# Mutating a minibinder against a Pseudomonas lysozyme inhibitor domain

The surface that the binder covers is a patch of beta strands and neighbouring loops, with a mix of hydrophobic, polar and charged side chains. It belongs to the target, a C-type lysozyme inhibitor domain-containing protein from Pseudomonas.

Target sequence: MNRYKGAAALLGLFMLAGCAGKDYADSQEWNRWVCDSQAEVFWRYADSTHEKVDVRMGGSDIVHRLSQEPAGSGVLYSDGTLSLHTKGEEGLIYRTANDDLLGRGCKAP

The starting binder is a helical miniprotein of 78 residues: MSELEILKEYVENHYEEFFKLYEKYMASAGEDSWLKAASKMGEELAEIIDVKDKKAVKRIIKTWAYLDRDELEEYLRQ

Computed backbone of the complex, before any changes:
């Protein structure tokens, strides 16, 4: 009767593997974009549907998780602090509350 | 009808008024001020049209302003 012992071990292993599957973004490489001002923006998808992204400005440890919001063109990711607006392979990044532009023409070097 | 559809219909029926408002805000905006100009345009437009979500109007106008005018006009003809 090895099914009982094997099932318990597999269940335990799968539960521990839950730590390995904790956040989709942890398995994603950071995309590095450089803006016209030479500011750096690091971003990665935070879910498999691309509904959310993680974004970090160069020189900062702070990671913002932004969600898609309705937009007229391109894709707008936003939270209450930071907004990333992408169109094709480039974008702009700005402060959400006051529209202070942090970077434009941001794209892979 | 979505705010995007309402805005597209507004432009279709009020083309000259819309681009007069666009010129009011965007013609003198520079690299550092165009996003704020688009935001103010969106706020004014949201008071003109009858929509439930005025913040959506502002978001749409900001994302349209990332297009140059020729690109925007082409997009709106679709």
């Amino acid at each position: 009767m090895n099914r009982y012992k094997g099932a318990a071990a597999l269940l335990g292993l799968f539960m521990l593997a839950g730590c390995a599957g904790k956040d989709y973004a942890d398995s994603q490489e950071w995309n590095r974009w450089v803006c016209d001002s030479q500011a750096e923006v690091f971003w990665r998808y935070a879910d498999s549907t691309h509904e959310k992204v993680d974004v970090r400005m160069g020189g900062s440890d702070i990671v913002h998780r932004l969600s898609q919001e309705p937009a007229g063109s391109g894709v707008l990711y936003s939270d209450g602090t930071l907004s990333l607006h992408t169109k094709g392979e480039e974008g702009l990044i700005y402060r959400t509350a006051n529209d202070d532009l942090l970077g434009r023409g941001c794209k892979a070097p | 009808m979505s705010e995007l559809e309402i805005l597209k219909e507004y432009v279709e029926n009020h083309y000259e008024e819309f681009f007069k408002l666009y010129e009011k805000y965007m013609a003198s905006a520079g690299e550092d001020s165009w996003l704020k100009a688009a935001s103010k345009m969106g706020e004014e437009l949201a008071e003109i049209i009858d929509v439930k979500d005025k913040k959506a109007v502002k978001r749409i106008i900001k994302t349209w302003a990332y297009l140059d005018r020729d690109e925007l006009e082409e997009y709106l003809r679709q």

All structures and outcomes here are computed predictions, and binding has not been measured. Each variant mutates the template, meaning the best binder design so far, and is compared with it.

1. What happens when E31L and E71F replace two glutamates, one in a loop and one in helix 5? The starting design has no reliable placement on the target, so neither has contacts to describe. The pair is predicted to be deleterious. The variant cannot be placed either, which leaves the cause unclear.

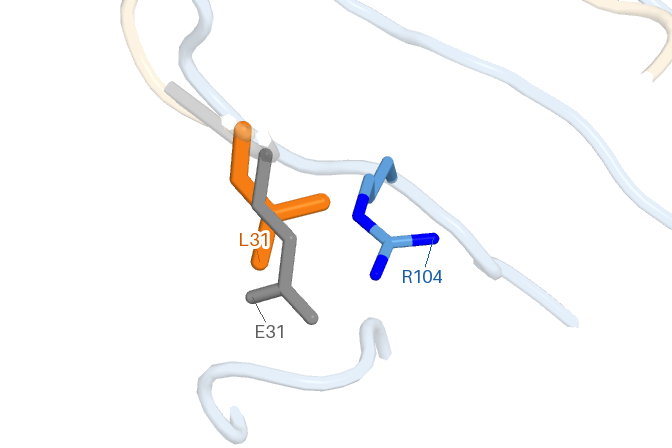
E31L is shown near target R104, with the old side chain in gray, the new one in orange and the target in blue. The close-ups each come from a single predicted structure, whose polar contacts are dashed; the description keeps to bonds found in a majority of the models.

2. How does K62G fare, removing a helix 4 lysine whose partners are still unknown? It comes out behind in the prediction. Docking remains uncertain, though glycine's tendency to destabilize helices may play a part.

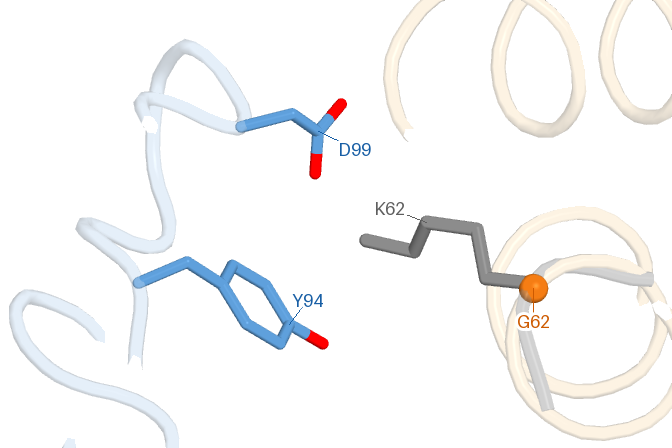
K62G is shown with target Y94 and D99.

3. What about L4I in helix 1 together with E71S in helix 5? Neither original residue has an established contact. This variant is a poorer predicted binder, and there is no dependable model of the complex to explain why. The starting design remains the template.

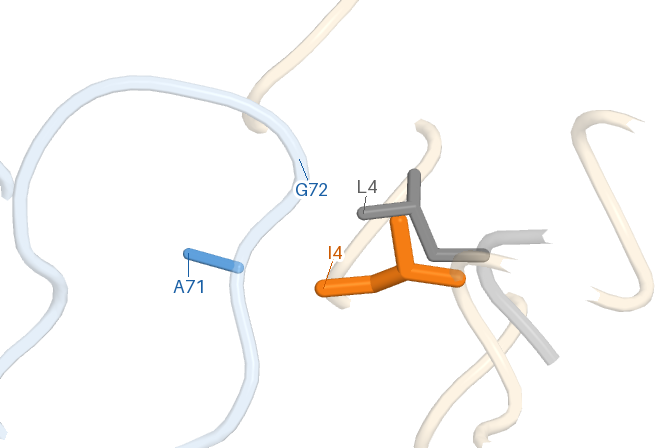
L4I is shown with target A71 and G72.

4. What does W34F, a smaller aromatic ring in helix 3, do? The tryptophan has no contacts that can be trusted. The predicted effect is strongly positive, and the variant becomes the template. The binder now takes up a defined position, with F34 resting against target L92 and R104. A phenyl ring probably fits this spot more easily than the bulkier indole.

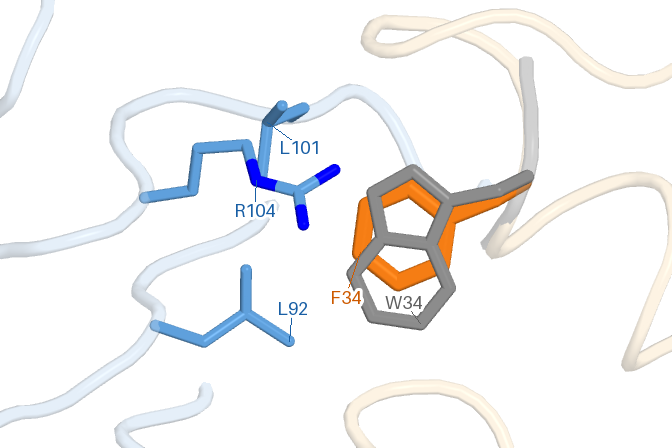
W34F is shown with target L92, L101 and R104.

5. What follows from combining F34N with T63E? F34 lies against target L92 and R104. T63, in helix 4, nestles against target A71, L76 and H85 and hydrogen bonds to the backbone of G72 and S73. The variant comes out far behind in the prediction and no longer docks reliably. Losing the ring or crowding a charge into the threonine's site could each be responsible.

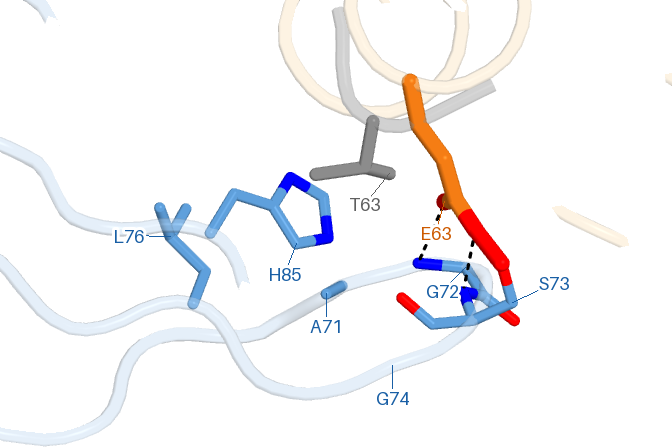
T63E is shown with target A71, G72, S73, L76 and H85.

6. How does T63S do alone, keeping the hydroxyl but dropping the methyl of the threonine beside target A71, L76 and H85? It is predicted to be strongly deleterious. The binder's placement again becomes uncertain, suggesting that the site needs the methyl group's packing and that a hydroxyl is not enough.

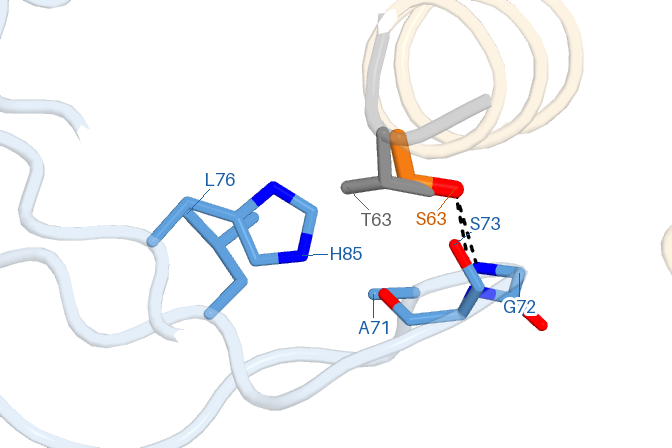
T63S is shown with target A71, G72, S73, L76 and H85.

7. What is the effect of Y66F, in the loop after helix 4? The tyrosine touches target H85, K87, G91 and L92, and hydrogen bonds to E90 and the G91 backbone. The variant is a much poorer predicted binder. F66 retains only target H85 and L92, and losses elsewhere include a salt bridge from binder E71 to target K87. The hydroxyl probably helps anchor this loop.

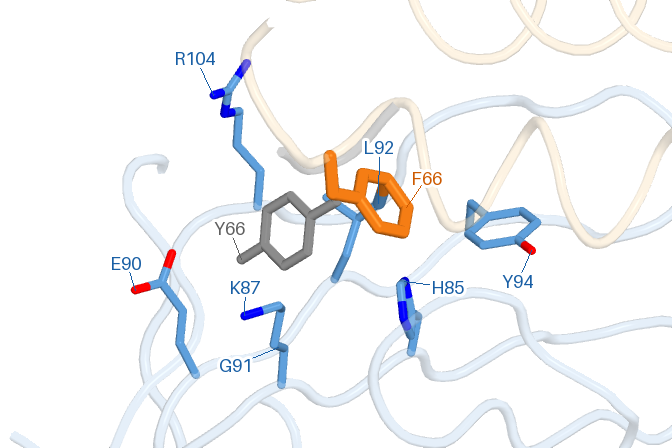
Y66F is shown with target H85, K87, E90, G91 and L92.

8. What do E31D and Y75H do together? Loop residue E31 only grazes target L101 and R104, while Y75 in helix 5 hydrogen bonds to the target G72 backbone. The pair comes out far ahead in the prediction, and both mutations join the template. D31 lies against target R104 and forms a salt bridge with it, and H75 keeps the G72 bond while adding contact with target S73. Binder Y66 trades its bonds to target E90 and G91 for one to S73, whose backbone loses its bond to binder T63. The shorter acid may position its charge better, but neither mutation can be credited alone.

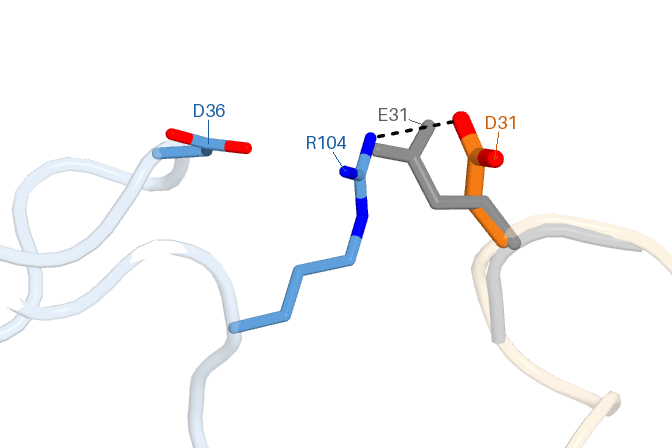
E31D is shown with target D36 and R104.

9. How does Y66F fare on this template, where the tyrosine hydrogen bonds to target S73 and touches H85, K87 and L92? The predicted effect is negative. F66 keeps target H85 and L92 but loses S73 and K87. The hydroxyl seems to matter even with a different partner.

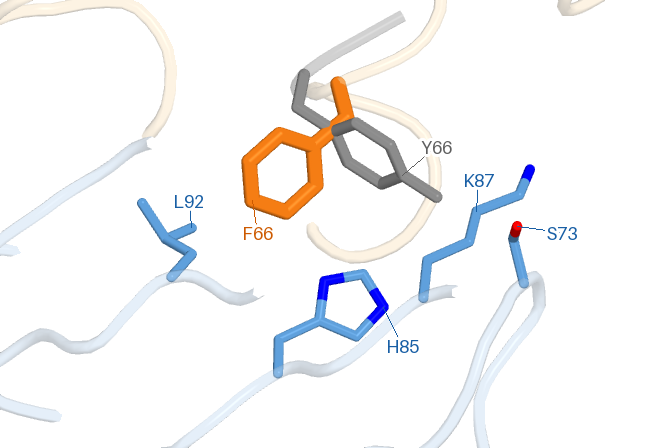
Y66F is shown with target S73, H85, K87 and L92.

10. What comes of K62H in helix 4? The lysine lies along target Y94 and D99 and forms a salt bridge with the latter. The mutation is predicted to be deleterious. H62 hydrogen bonds to both residues and still touches Y94, but the salt bridge is gone. A mostly neutral histidine probably complements the aspartate less well.

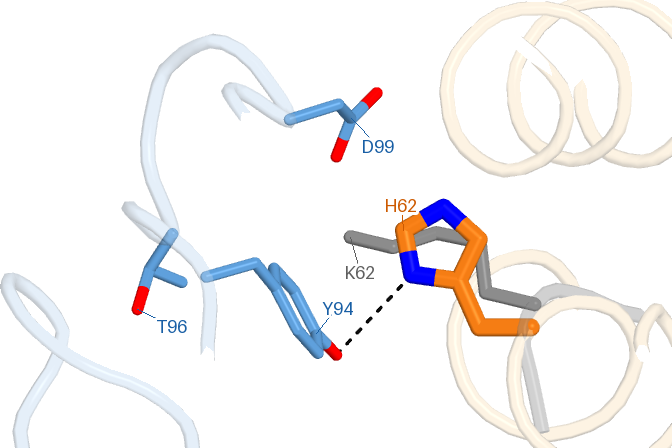
K62H is shown with target Y94, T96 and D99.

11. And R59L, one turn earlier in that helix? The arginine touches target E69 and L76 and hydrogen bonds to the P70 backbone. This variant is a better predicted binder and becomes the template. L59 sits against target P70 and L76, and binder A56 and I60 also reach P70. Binder F34 gains packing against target R104, while binder D31 and K62 lose some packing. A compact hydrophobic side chain may let the helix settle closer to the proline.

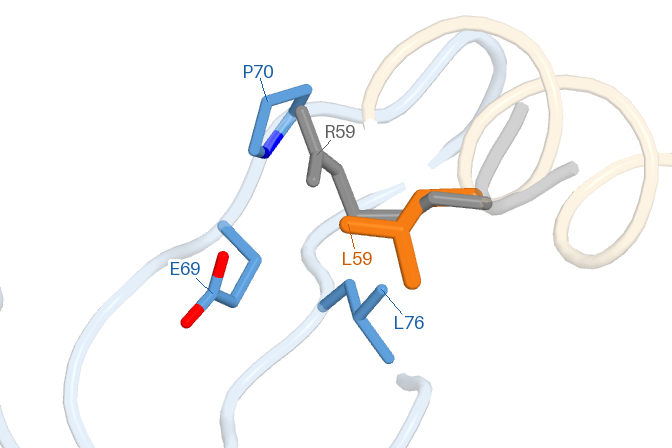
R59L is shown with target E69, P70 and L76.

12. With L59 in place, what does K62H do? Here the lysine touches target Y94 and pairs with the charge of D99. The variant comes out behind in the prediction. H62 packs against and hydrogen bonds to both residues, yet these added contacts apparently cannot replace the salt bridge.

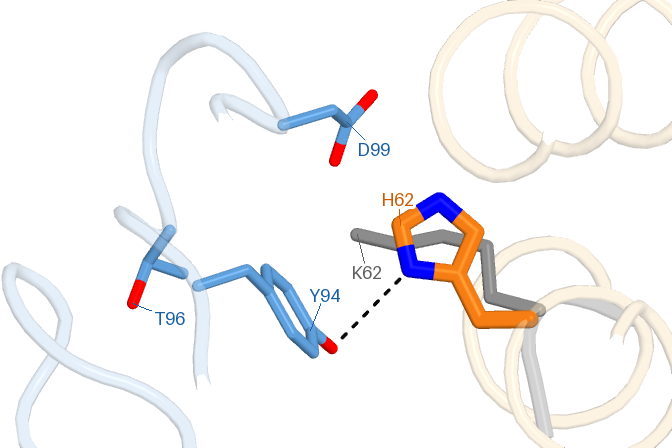
K62H is shown with target Y94, T96 and D99.

13. What happens with W64T in helix 4? The tryptophan lies against target G72 and hydrogen bonds to its backbone. The predicted effect is strongly negative. T64 scarcely reaches target G72 and S73, and binder Y66 loses its bonds to target S73 and K87. Glycine leaves the backbone exposed, and threonine is probably too short to cover it.

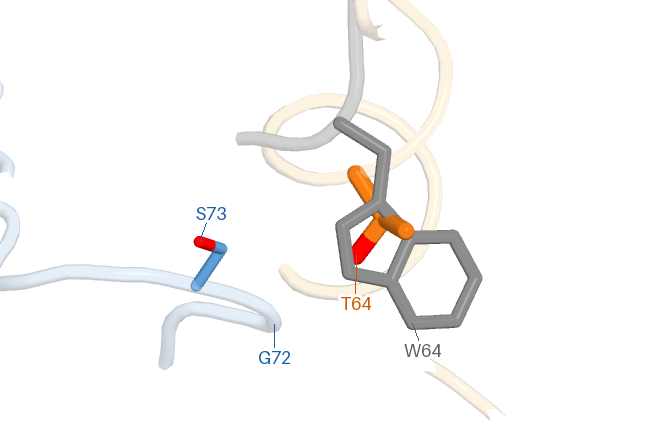
W64T is shown with target G72 and S73.

14. How do I60S and W64Y fare as a pair in helix 4? I60 touches target P70 and A71, and W64 covers and bonds to target G72. The result is a much poorer predicted binder. S60 now hydrogen bonds to the G72 backbone, while Y64 touches target G72 and S73 without such a bond. The cost may come from losing the isoleucine's packing, the indole's bond, or both.

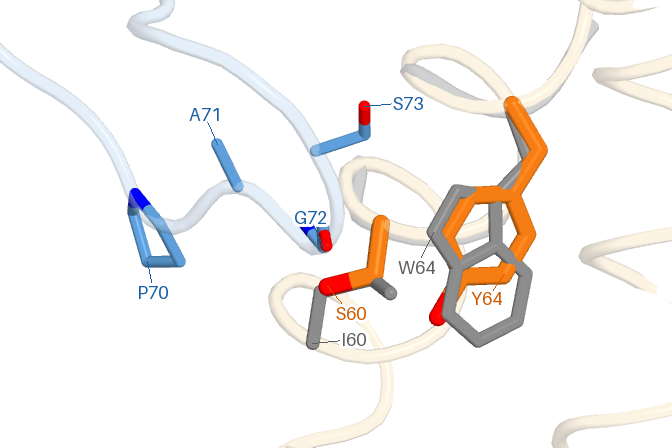
I60S and W64Y are shown with target P70, A71, G72 and S73.

15. What if W64S puts a serine where the tryptophan meets target G72? The mutation is predicted to be strongly deleterious. S64 only brushes target G72 and S73, and binder L4 and F34 lose contact with target G72 and L101, respectively. As with threonine, a small polar side chain appears to lack the reach.

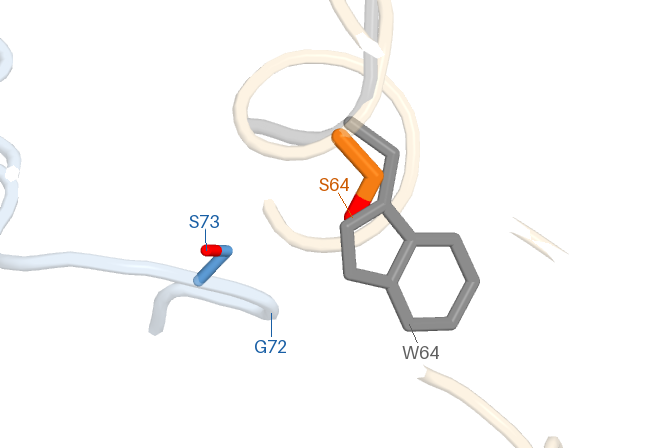
W64S is shown with target G72 and S73.

16. What does L35I change in helix 3, where the leucine touches target L92, Y94 and D99? It is predicted to be neutral, and the template keeps leucine. I35 holds on to target Y94 and D99 but not L92, which suggests that this particular contact is dispensable.

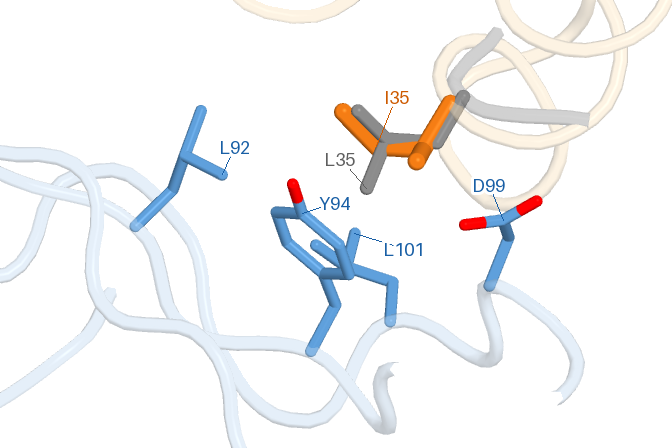
L35I is shown with target L92, Y94, D99 and L101.

17. What results from F34W with A56S? F34 rests on target L92, L101 and R104, and A56 in helix 4 touches target P70. The variant comes out behind in the prediction. W34 keeps only target L92, and S56 still touches target P70, although binder I60 no longer does. This fits the earlier preference for phenylalanine, but the serine may share the blame.

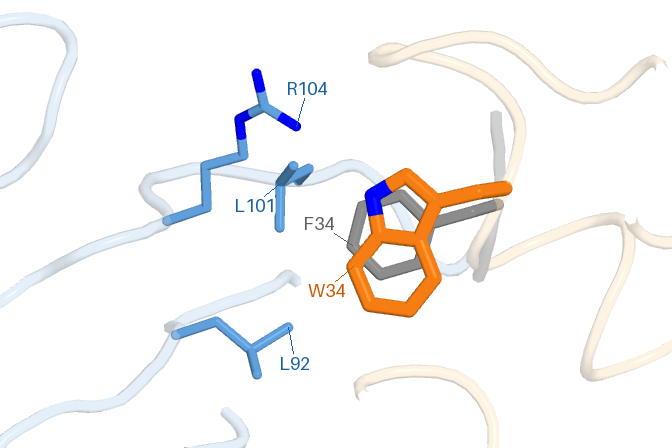
F34W is shown with target L92, L101 and R104.

18. How does T63F fare? The threonine sits against target A71, L76 and H85 and hydrogen bonds to the G72 backbone. The predicted effect is strongly negative. F63 contacts target S73, G74, H85 and K87 and makes no backbone bond, while binder A56 and I60 lose target P70. The ring is probably too large for the site and displaces the helix.

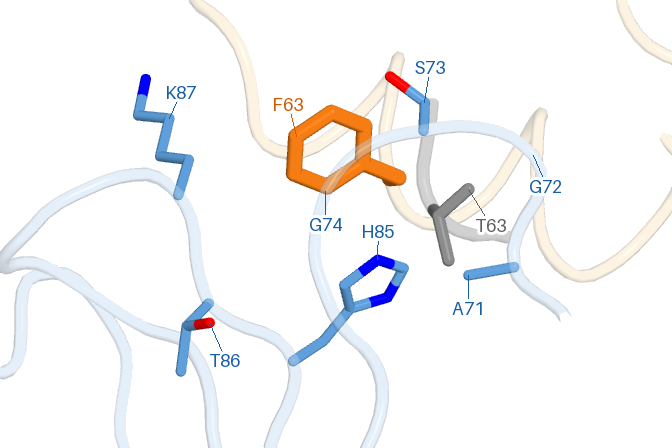
T63F is shown with target A71, G72, S73, G74, H85 and K87.

The best design overall is variant 11, which carries E31D, W34F, R59L and Y75H. It is a far better predicted binder than the start, with a confidently modelled interface.

Final sequence: MSELEILKEYVENHYEEFFKLYEKYMASAGDDSFLKAASKMGEELAEIIDVKDKKAVKLIIKTWAYLDRDELEEHLRQ

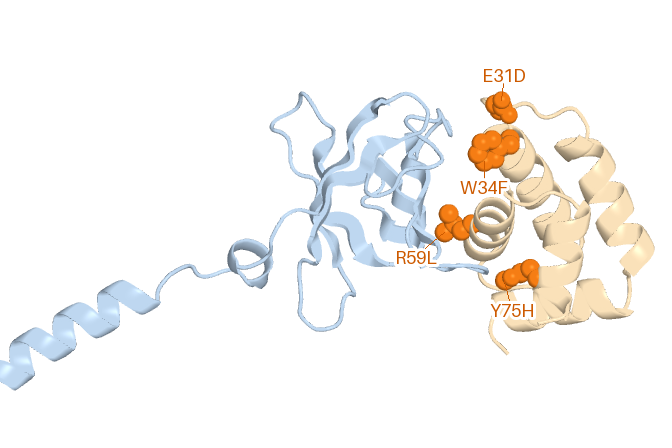
The whole final complex is shown with the target in pale blue, the binder in pale orange and the side chains that differ from the start as orange spheres.

The predictions favor a binder whose helix 4 fits closely against the target's P70 to S73 loop and nearby L76 and H85. That means hydrophobic side chains at binder positions 59 and 60, threonine at 63 and tryptophan at 64, the last two combining packing with hydrogen bonds to the target G72 backbone. Binder Y66 adds bonds to target S73 and K87, and binder H75 meets the same target loop.

Across the rest of the patch, the predictions favor phenylalanine at 34 against target L92, L101 and R104, leucine or isoleucine at 35, and lysine at 62 opposite target D99. Binder D31, favored together with H75, forms a salt bridge with target R104, as binder K36 does with target D100. They disfavor shrinking or enlarging binder T63, putting small residues at 64, removing the hydroxyl at 66 and giving up the positive charge at 62.